The target is the Zn-binding Pro-Ala-Ala-Arg (PAAR) domain-containing protein from Burkholderiaceae.

Target sequence: MHRKMIVQGDKTTKNGVVTTGDPTMTCGGKPLAFVGAEVSCPACNSTGKIANVMPYMPMTFCGGKQVALEDDICLCKCDPAPKLIASQSDMVMTM

Starting minibinder sequence: NGPVDYERLKEIAQRSPEVREELMELARDLGMPIIEMGKSESSISAFFKMMADHVKDDEEKKKRAEEVLNEILRENQ

The predicted pose of the binder on its target:
């Protein structure tokens, strides 16, 4: 199974936007996102945070930031939690 | 056997899918998830940073990674 990595600026299934990334790690000029990165969610008017969804393999960067992946969830006030949509296919985790 | 020339490795990996495959195999041997990377410099640079973070506290894996990376450099000039 292939899951694309998430970058700052990526959207959710509820039109949320990932607003946080690590600028020292870019993919296509956009910072890589990570678990705990912030997501602005207009559907519920809250700021959510990225959480991994199983199955995934632990993979960290830059001081222990855990990689965020396609179809991870945004823990905001929405129920069910929105899923992240990847905009790039240049970096992909294969499981 | 010296410090790894990451700038040259990035250049080689951009032009050689075989080298990118060798890098993914090295990551697997080190216990990383397989990260498929495109040929862009930013993706290859991110891969090396992830590898470095993965091995930073394991001296044996760090030495093995450096040996393999230097072997790739020698084999590709």
């Amino acid at each position: 199974m292939h899951r694309k990595m998430i970058v700052q600026g990526d959207k959710t299934t509820k039109n949320g936007v990932v607003t946080t990334g690590d600028p020292t790690m870019t993919c296509g000029g956009k910072p890589l996102a990570f678990v705990g990165a912030e997501v602005s969610c207009p559907a519920c008017n809250s700021t959510g945070k990225i959480a991994n969804v199983m199955p995934y393999m632990p993979m960290t960067f830059c001081g222990g930031k855990q990689v965020a992946l396609e179809d991870d969830i945004c823990l905001c006030k929405c129920d069910p939690a929105p899923k992240l949509i990847a905009s790039q296919s240049d970096m992909v985790m294969t499981m | 056997n010296g410090p790894v020339d990451y700038e040259r490795l990035k250049e080689i990996a951009q032009r050689s899918p075989e080298v990118r495959e060798e890098l993914m195999e090295l990551a697997r041997d080190l216990g990383m998830p397989i990260i498929e990377m495109g040929k862009s410099e930013s993706s290859i640079s991110a891969f090396f940073k992830m590898m470095a973070d993965h091995v930073k506290d394991d001296e044996e894996k760090k030495k093995r990674a450096e040996e393999v990376l230097n072997e790739i450099l020698r084999e590709n000039q």

All structures and outcomes here were computed, and none rests on a binding measurement.

## Design 1

Phe47→His/Met50→Tyr/Asp53→Ala, all in binder helix 3, decreased predicted affinity. Met50 had nestled among target Met5, Met25, Met59 and Met91, Asp53 had hydrogen-bonded to target Thr60 and lain against Phe61, and Phe47 had only grazed Met91. The variant could not be placed reliably on the target. A rigid, polar tyrosine may suit that methionine cluster poorly, but its effect was not isolated.

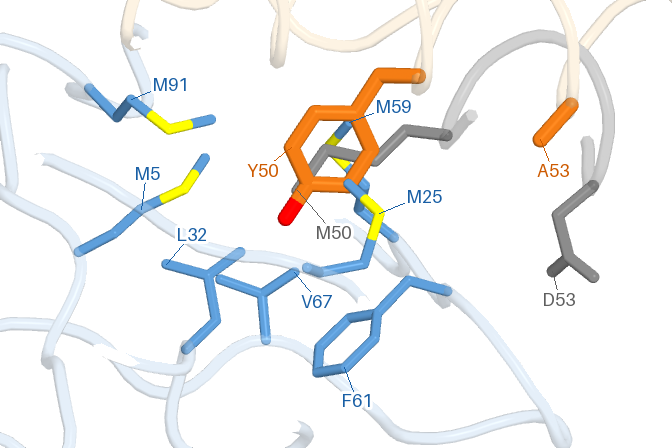
Met50→Tyr and Asp53→Ala near target Met5, Met25, Met59, Phe61 and Met91, with old side chains gray, new ones orange and target residues blue. Dashes in these pictures mark polar contacts in a single prediction; a bond that most other predictions lack is treated as absent in the text.

## Design 2

Ser40→Asp/Ala46→Ser/Asp53→Asn was predicted to strengthen binding greatly, and became the baseline. In the binder loop before helix 3, residue 40 traded a hydrogen bond to target Asp90 for one to the Gly28 backbone, despite bringing like charges close. On the helix, Ser46 gave up packing on target Met25 but bonded to the Thr26 backbone, while Asn53 bonded to the Thr60 backbone and stayed against Phe61. Compact polar groups pairing with exposed loop backbone probably contributed, though no single substitution can be credited.

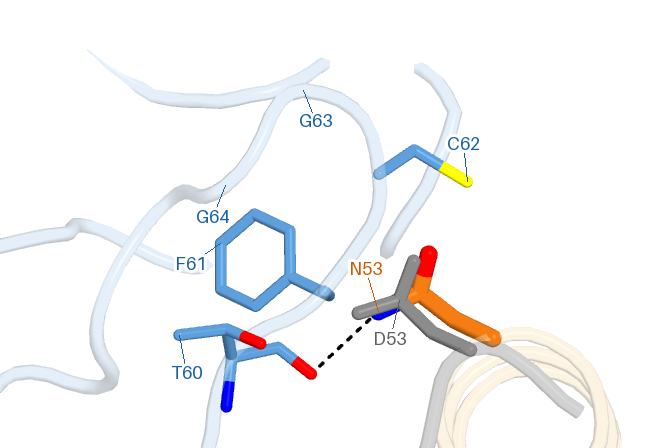
Asp53→Asn beside target Thr60, Phe61 and Cys62.

## Design 3

With Asn53→Gln, the modelled interface deteriorated. Glutamine still rested on target Phe61 but lost the hydrogen bond to the Thr60 backbone. Both side chains end in an amide, so the extra methylene probably carried that group out of position.

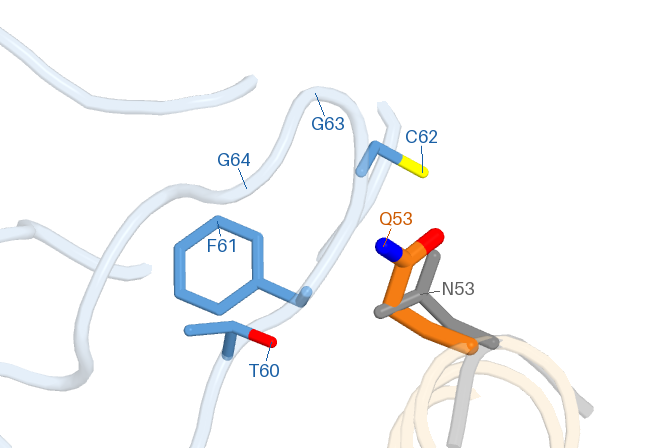
Asn53→Gln beside target Thr60, Phe61 and Cys62.

## Design 4

Asn53→Arg was computed to be unfavorable. Arginine likewise kept the contact with target Phe61 and lost the Thr60 bond, and an added hydrogen bond from binder Gly38 to target Asp90 did not compensate. Again, the side chain seemed too long for a nearby partner.

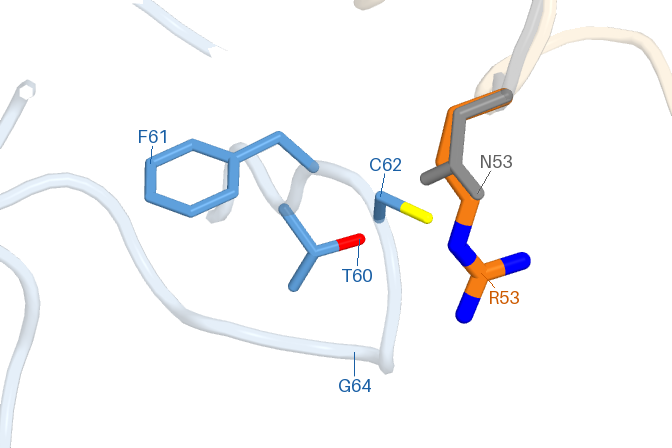
Asn53→Arg near target Thr60, Phe61 and Cys62.

## Design 5

Asp40→Ser/Met50→Tyr/Asn53→Glu sharply decreased predicted affinity. The baseline residues had supplied bonds to the target backbone at Gly28 and Thr60, along with packing on the methionine cluster and Phe61. No dependable binding geometry emerged to show what survived. Tyr50 had also appeared in design 1, which makes it a suspect, but the other substitutions could have been responsible.

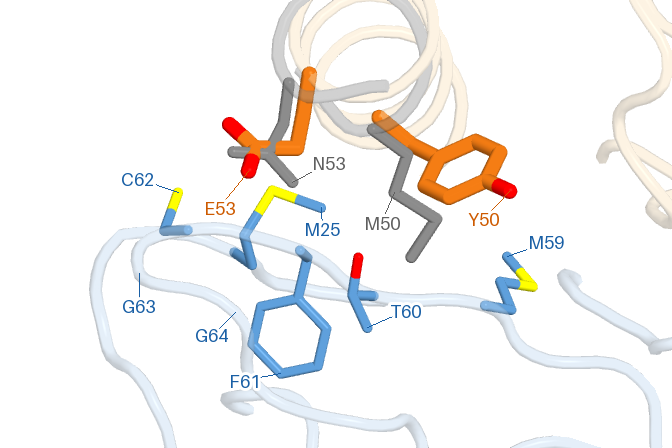
Met50→Tyr and Asn53→Glu near target Met25, Met59, Thr60 and Phe61.

## Design 6

Glu36→Asp/Asp40→Ala/Ser46→Gly was expected to hurt considerably. Glu36, in the binder's first strand, had paired its backbone with target Val92 and hydrogen-bonded to Thr94. The variant's placement was too uncertain for contacts to be read. Still, alanine and glycine lack the polar side chains that had reached toward target Gly28 and Thr26, and glycine tends to destabilize helices.

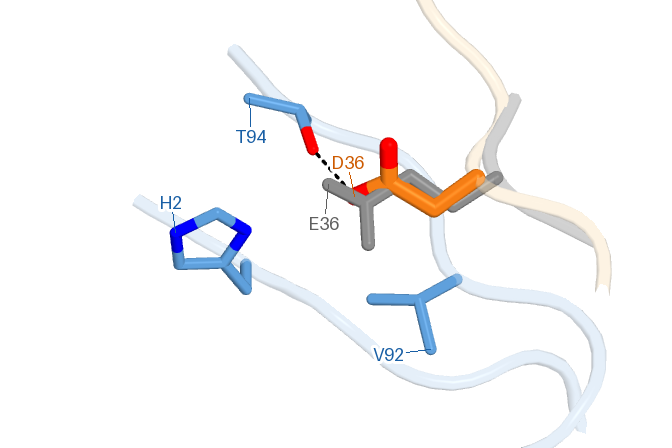
Glu36→Asp near target His2, Val92 and Thr94.

## Design 7

Ser43→Ala/Glu67→Arg increased predicted affinity, and both substitutions were carried forward. Ser43, in helix 3, had hydrogen-bonded to target Asp90 in the starting design but by now only touched Met91. Alanine packed against both, and binder Asp40 also settled against Asp90. Removing an underused hydroxyl may have allowed a snugger fit. Residue 67, in helix 4, made no lasting target contact either way, although an indirect contribution remains possible.

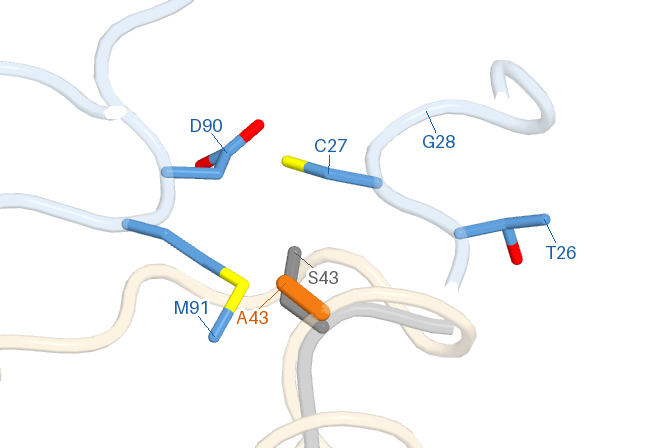
Ser43→Ala among target Thr26, Cys27, Gly28, Asp90 and Met91.

## Design 8

Glu36→Ser was predicted to weaken binding. The backbone pairing with target Val92 persisted, but the hydrogen bond to Thr94 disappeared. Serine was probably too short to reach it and offered little in return.

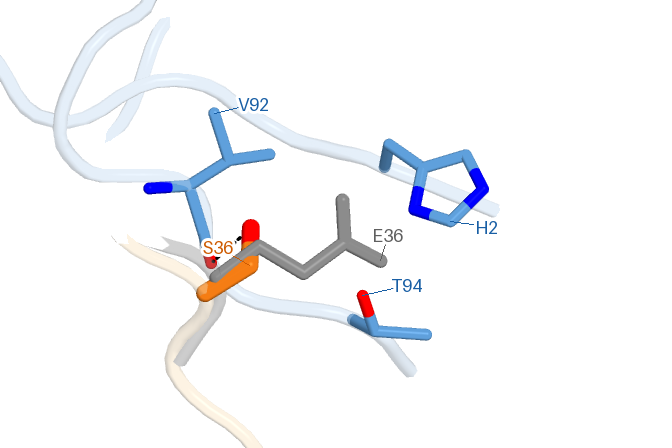
Glu36→Ser near target His2, Val92 and Thr94.

## Design 9

The modelled interface deteriorated markedly with Pro33→Phe/Ser42→Ala/Phe47→Tyr. Pro33, in the loop before the binder strand, had touched target Met57, Met59 and Met93, whereas phenylalanine reached only Met57. In helix 3, Ala42 stayed against target Thr26 but lost serine's bonds to the Gly28 and Gly29 backbone, and residue 47 remained marginal. Binder Ile34 and Glu36 also lost side-chain contacts with target Thr94, suggesting that the disturbance spread along the strand.

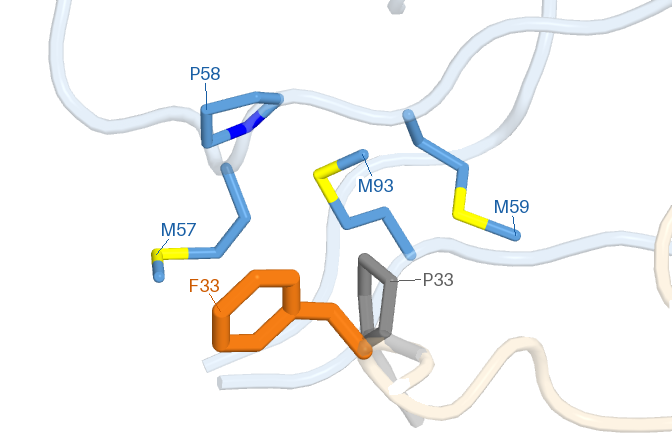
Pro33→Phe beside target Met57, Pro58, Met59 and Met93.

## Design 10

Met37→Ile, in the binder strand, was computed to be favorable and gave the next baseline. Both residues merely brushed target Asp90, so contacts do not explain the gain. Isoleucine is β-branched and favors extended backbone, which may have steadied the strand for pairing with the target.

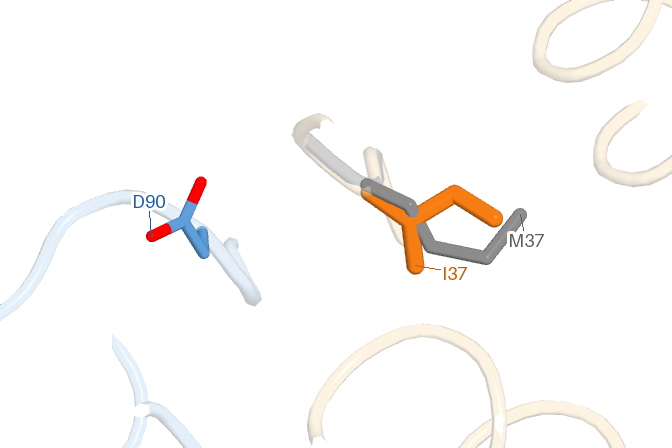
Met37→Ile near target Asp90.

## Design 11

Predicted affinity fell with Gly38→Ala/Ser42→Trp. Just past the binder strand, Ala38 kept its backbone bond to target Asp90 and added packing there. Trp42 spread across the target loop from Thr26 to Gly29 but gave up serine's hydrogen bonds. The added contact area apparently did not repay that loss, though replacing the flexible glycine may also have carried a cost.

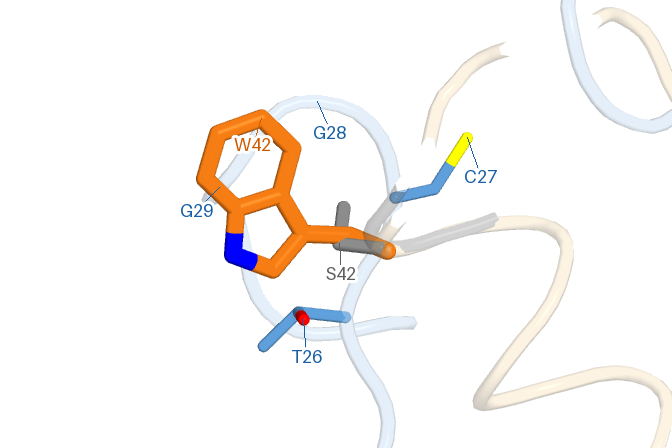
Ser42→Trp against target Thr26, Cys27, Gly28 and Gly29.

## Design 12

Met32→Leu/Ala43→Val was computed to be strongly unfavorable. Leu32, in the loop before the binder strand, packed on target Met59 as methionine had, while Val43 added a contact with target Cys27. Meanwhile, the backbone bond to target Thr94 moved from binder Ile34 to Pro33, and binder Ile35 left target Met5. Valine may have crowded a space suited to alanine and displaced the strand, but Leu32 could also have caused the shift.

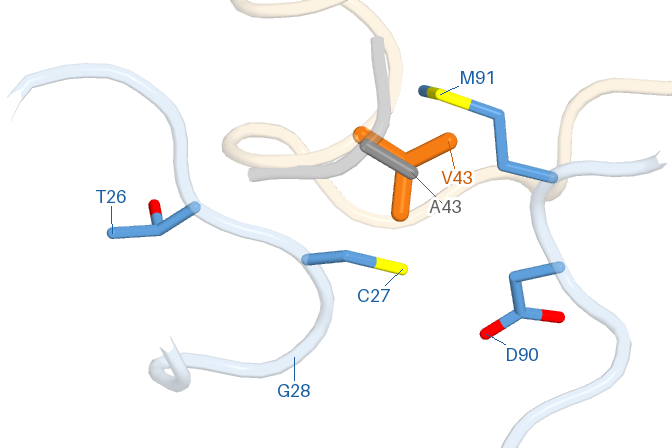
Ala43→Val among target Thr26, Cys27, Gly28, Asp90 and Met91.

## Design 13

Lys49→Trp, in helix 3, was predicted to weaken binding substantially. Lysine had lain along target Met25 and hydrogen-bonded to the Thr24 backbone. Tryptophan kept Met25 and added Phe61 and Cys62, but lost that bond. A flexible chain with a polar tip seems to suit this spot better than a bulky ring.

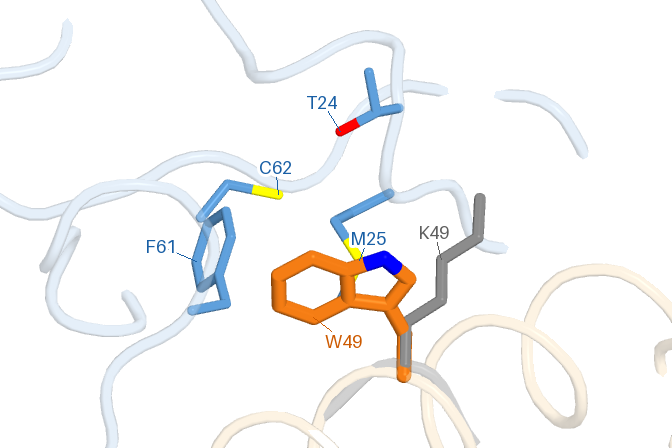
Lys49→Trp near target Thr24, Met25, Phe61 and Cys62.

## Design 14

With Glu36→Thr/Glu60→Lys/Glu66→Gln, the modelled interface improved, and this design became the baseline. Thr36 kept the backbone pairing with target Val92, and neighboring binder Ile35 regained packing on target Met93. Like serine in design 8, threonine lacked the Thr94 bond, so that bond was not indispensable. Its β-branching may have supported the strand better. Residues 60 and 66, in helix 4, had no persistent target contacts, but their replacement made the binder less negative and could share the credit.

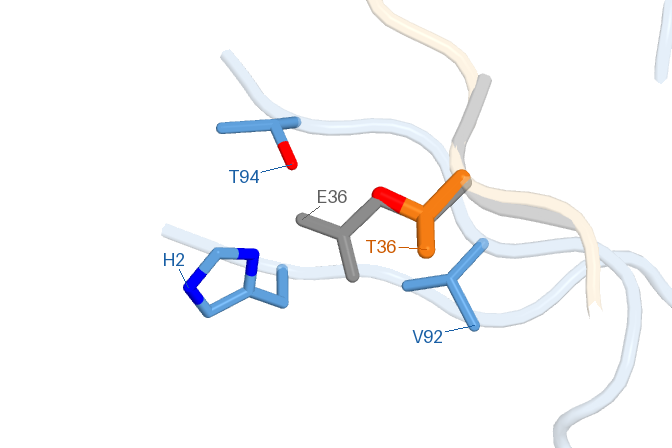
Glu36→Thr near target His2, Val92 and Thr94.

## Design 15

Pro17→Lys/Ile34→Val left predicted affinity essentially unchanged, and the baseline stayed. Residue 17, in helix 2, did not engage the target in either form. Val34, just before the binder strand, preserved both the backbone bond and the packing with target Thr94, suggesting that isoleucine's extra carbon mattered little.

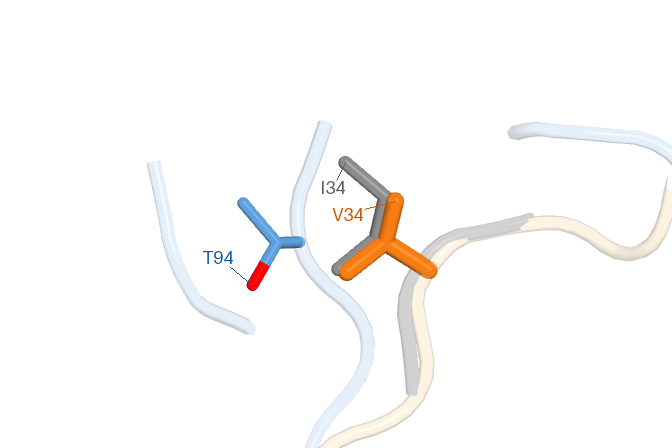
Ile34→Val beside target Thr94.

## Design 16

Asp40→Glu/Asn53→Arg was expected to hurt. Glu40 retained the bond to the target Gly28 backbone and added packing there, while still placing its charge near Asp90. Arg53 lost both Thr60 and Phe61 and only skimmed target Cys62. Since arginine alone had been unfavorable in design 4, it was the likelier cause.

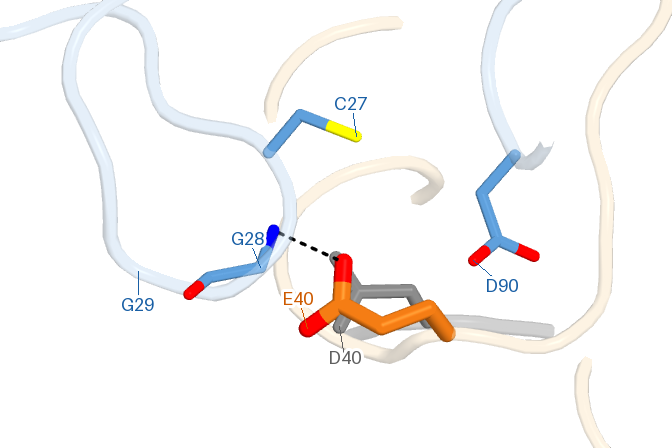
Asp40→Glu near target Cys27, Gly28, Gly29 and Asp90.

## The resulting binder

Design 14 was the best overall, with a confidently modelled interface and a large predicted gain in affinity over the start. It carried Glu36→Thr/Met37→Ile/Ser40→Asp/Ser43→Ala/Ala46→Ser/Asp53→Asn/Glu60→Lys/Glu66→Gln/Glu67→Arg.

Final sequence: NGPVDYERLKEIAQRSPEVREELMELARDLGMPIITIGKDESAISSFFKMMANHVKDDEKKKKRAQRVLNEILRENQ

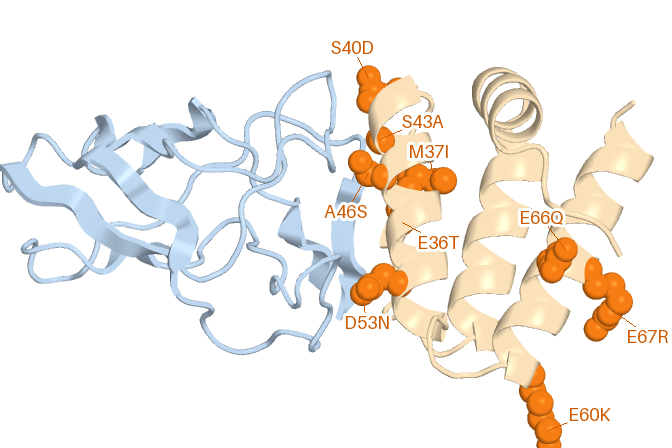
The final complex, with the target pale blue, the binder pale orange and side chains that differ from the start as orange spheres.

The predictions favor a binder whose backbone at positions 34, 36 and 38 pairs with target Thr94, Val92 and Asp90. Isoleucine at 37 helped, threonine at 36 belonged to a favorable combination, and valine at 34 appeared tolerable. Nonpolar Met32, Pro33, Ile35 and Met50 covered the target's methionine-rich surface, with a small alanine at 43 fitting against target Asp90 and Met91.

Around that core, the models favor polar side chains that reach the target's loop backbone: Asp40, Ser42 and Ser46 for the stretch from Thr26 to Gly29, Lys49 for Thr24, and Asn53 for Thr60. The clearest substitutions to avoid are glutamine or arginine at 53, tryptophan at 49 and serine at 36. Aromatic rings at 33, 42 or 50 and valine at 43 are also suspect, although each was tried only in combination. Against this target, extra bulk was not predicted to make up for a lost hydrogen bond to the backbone.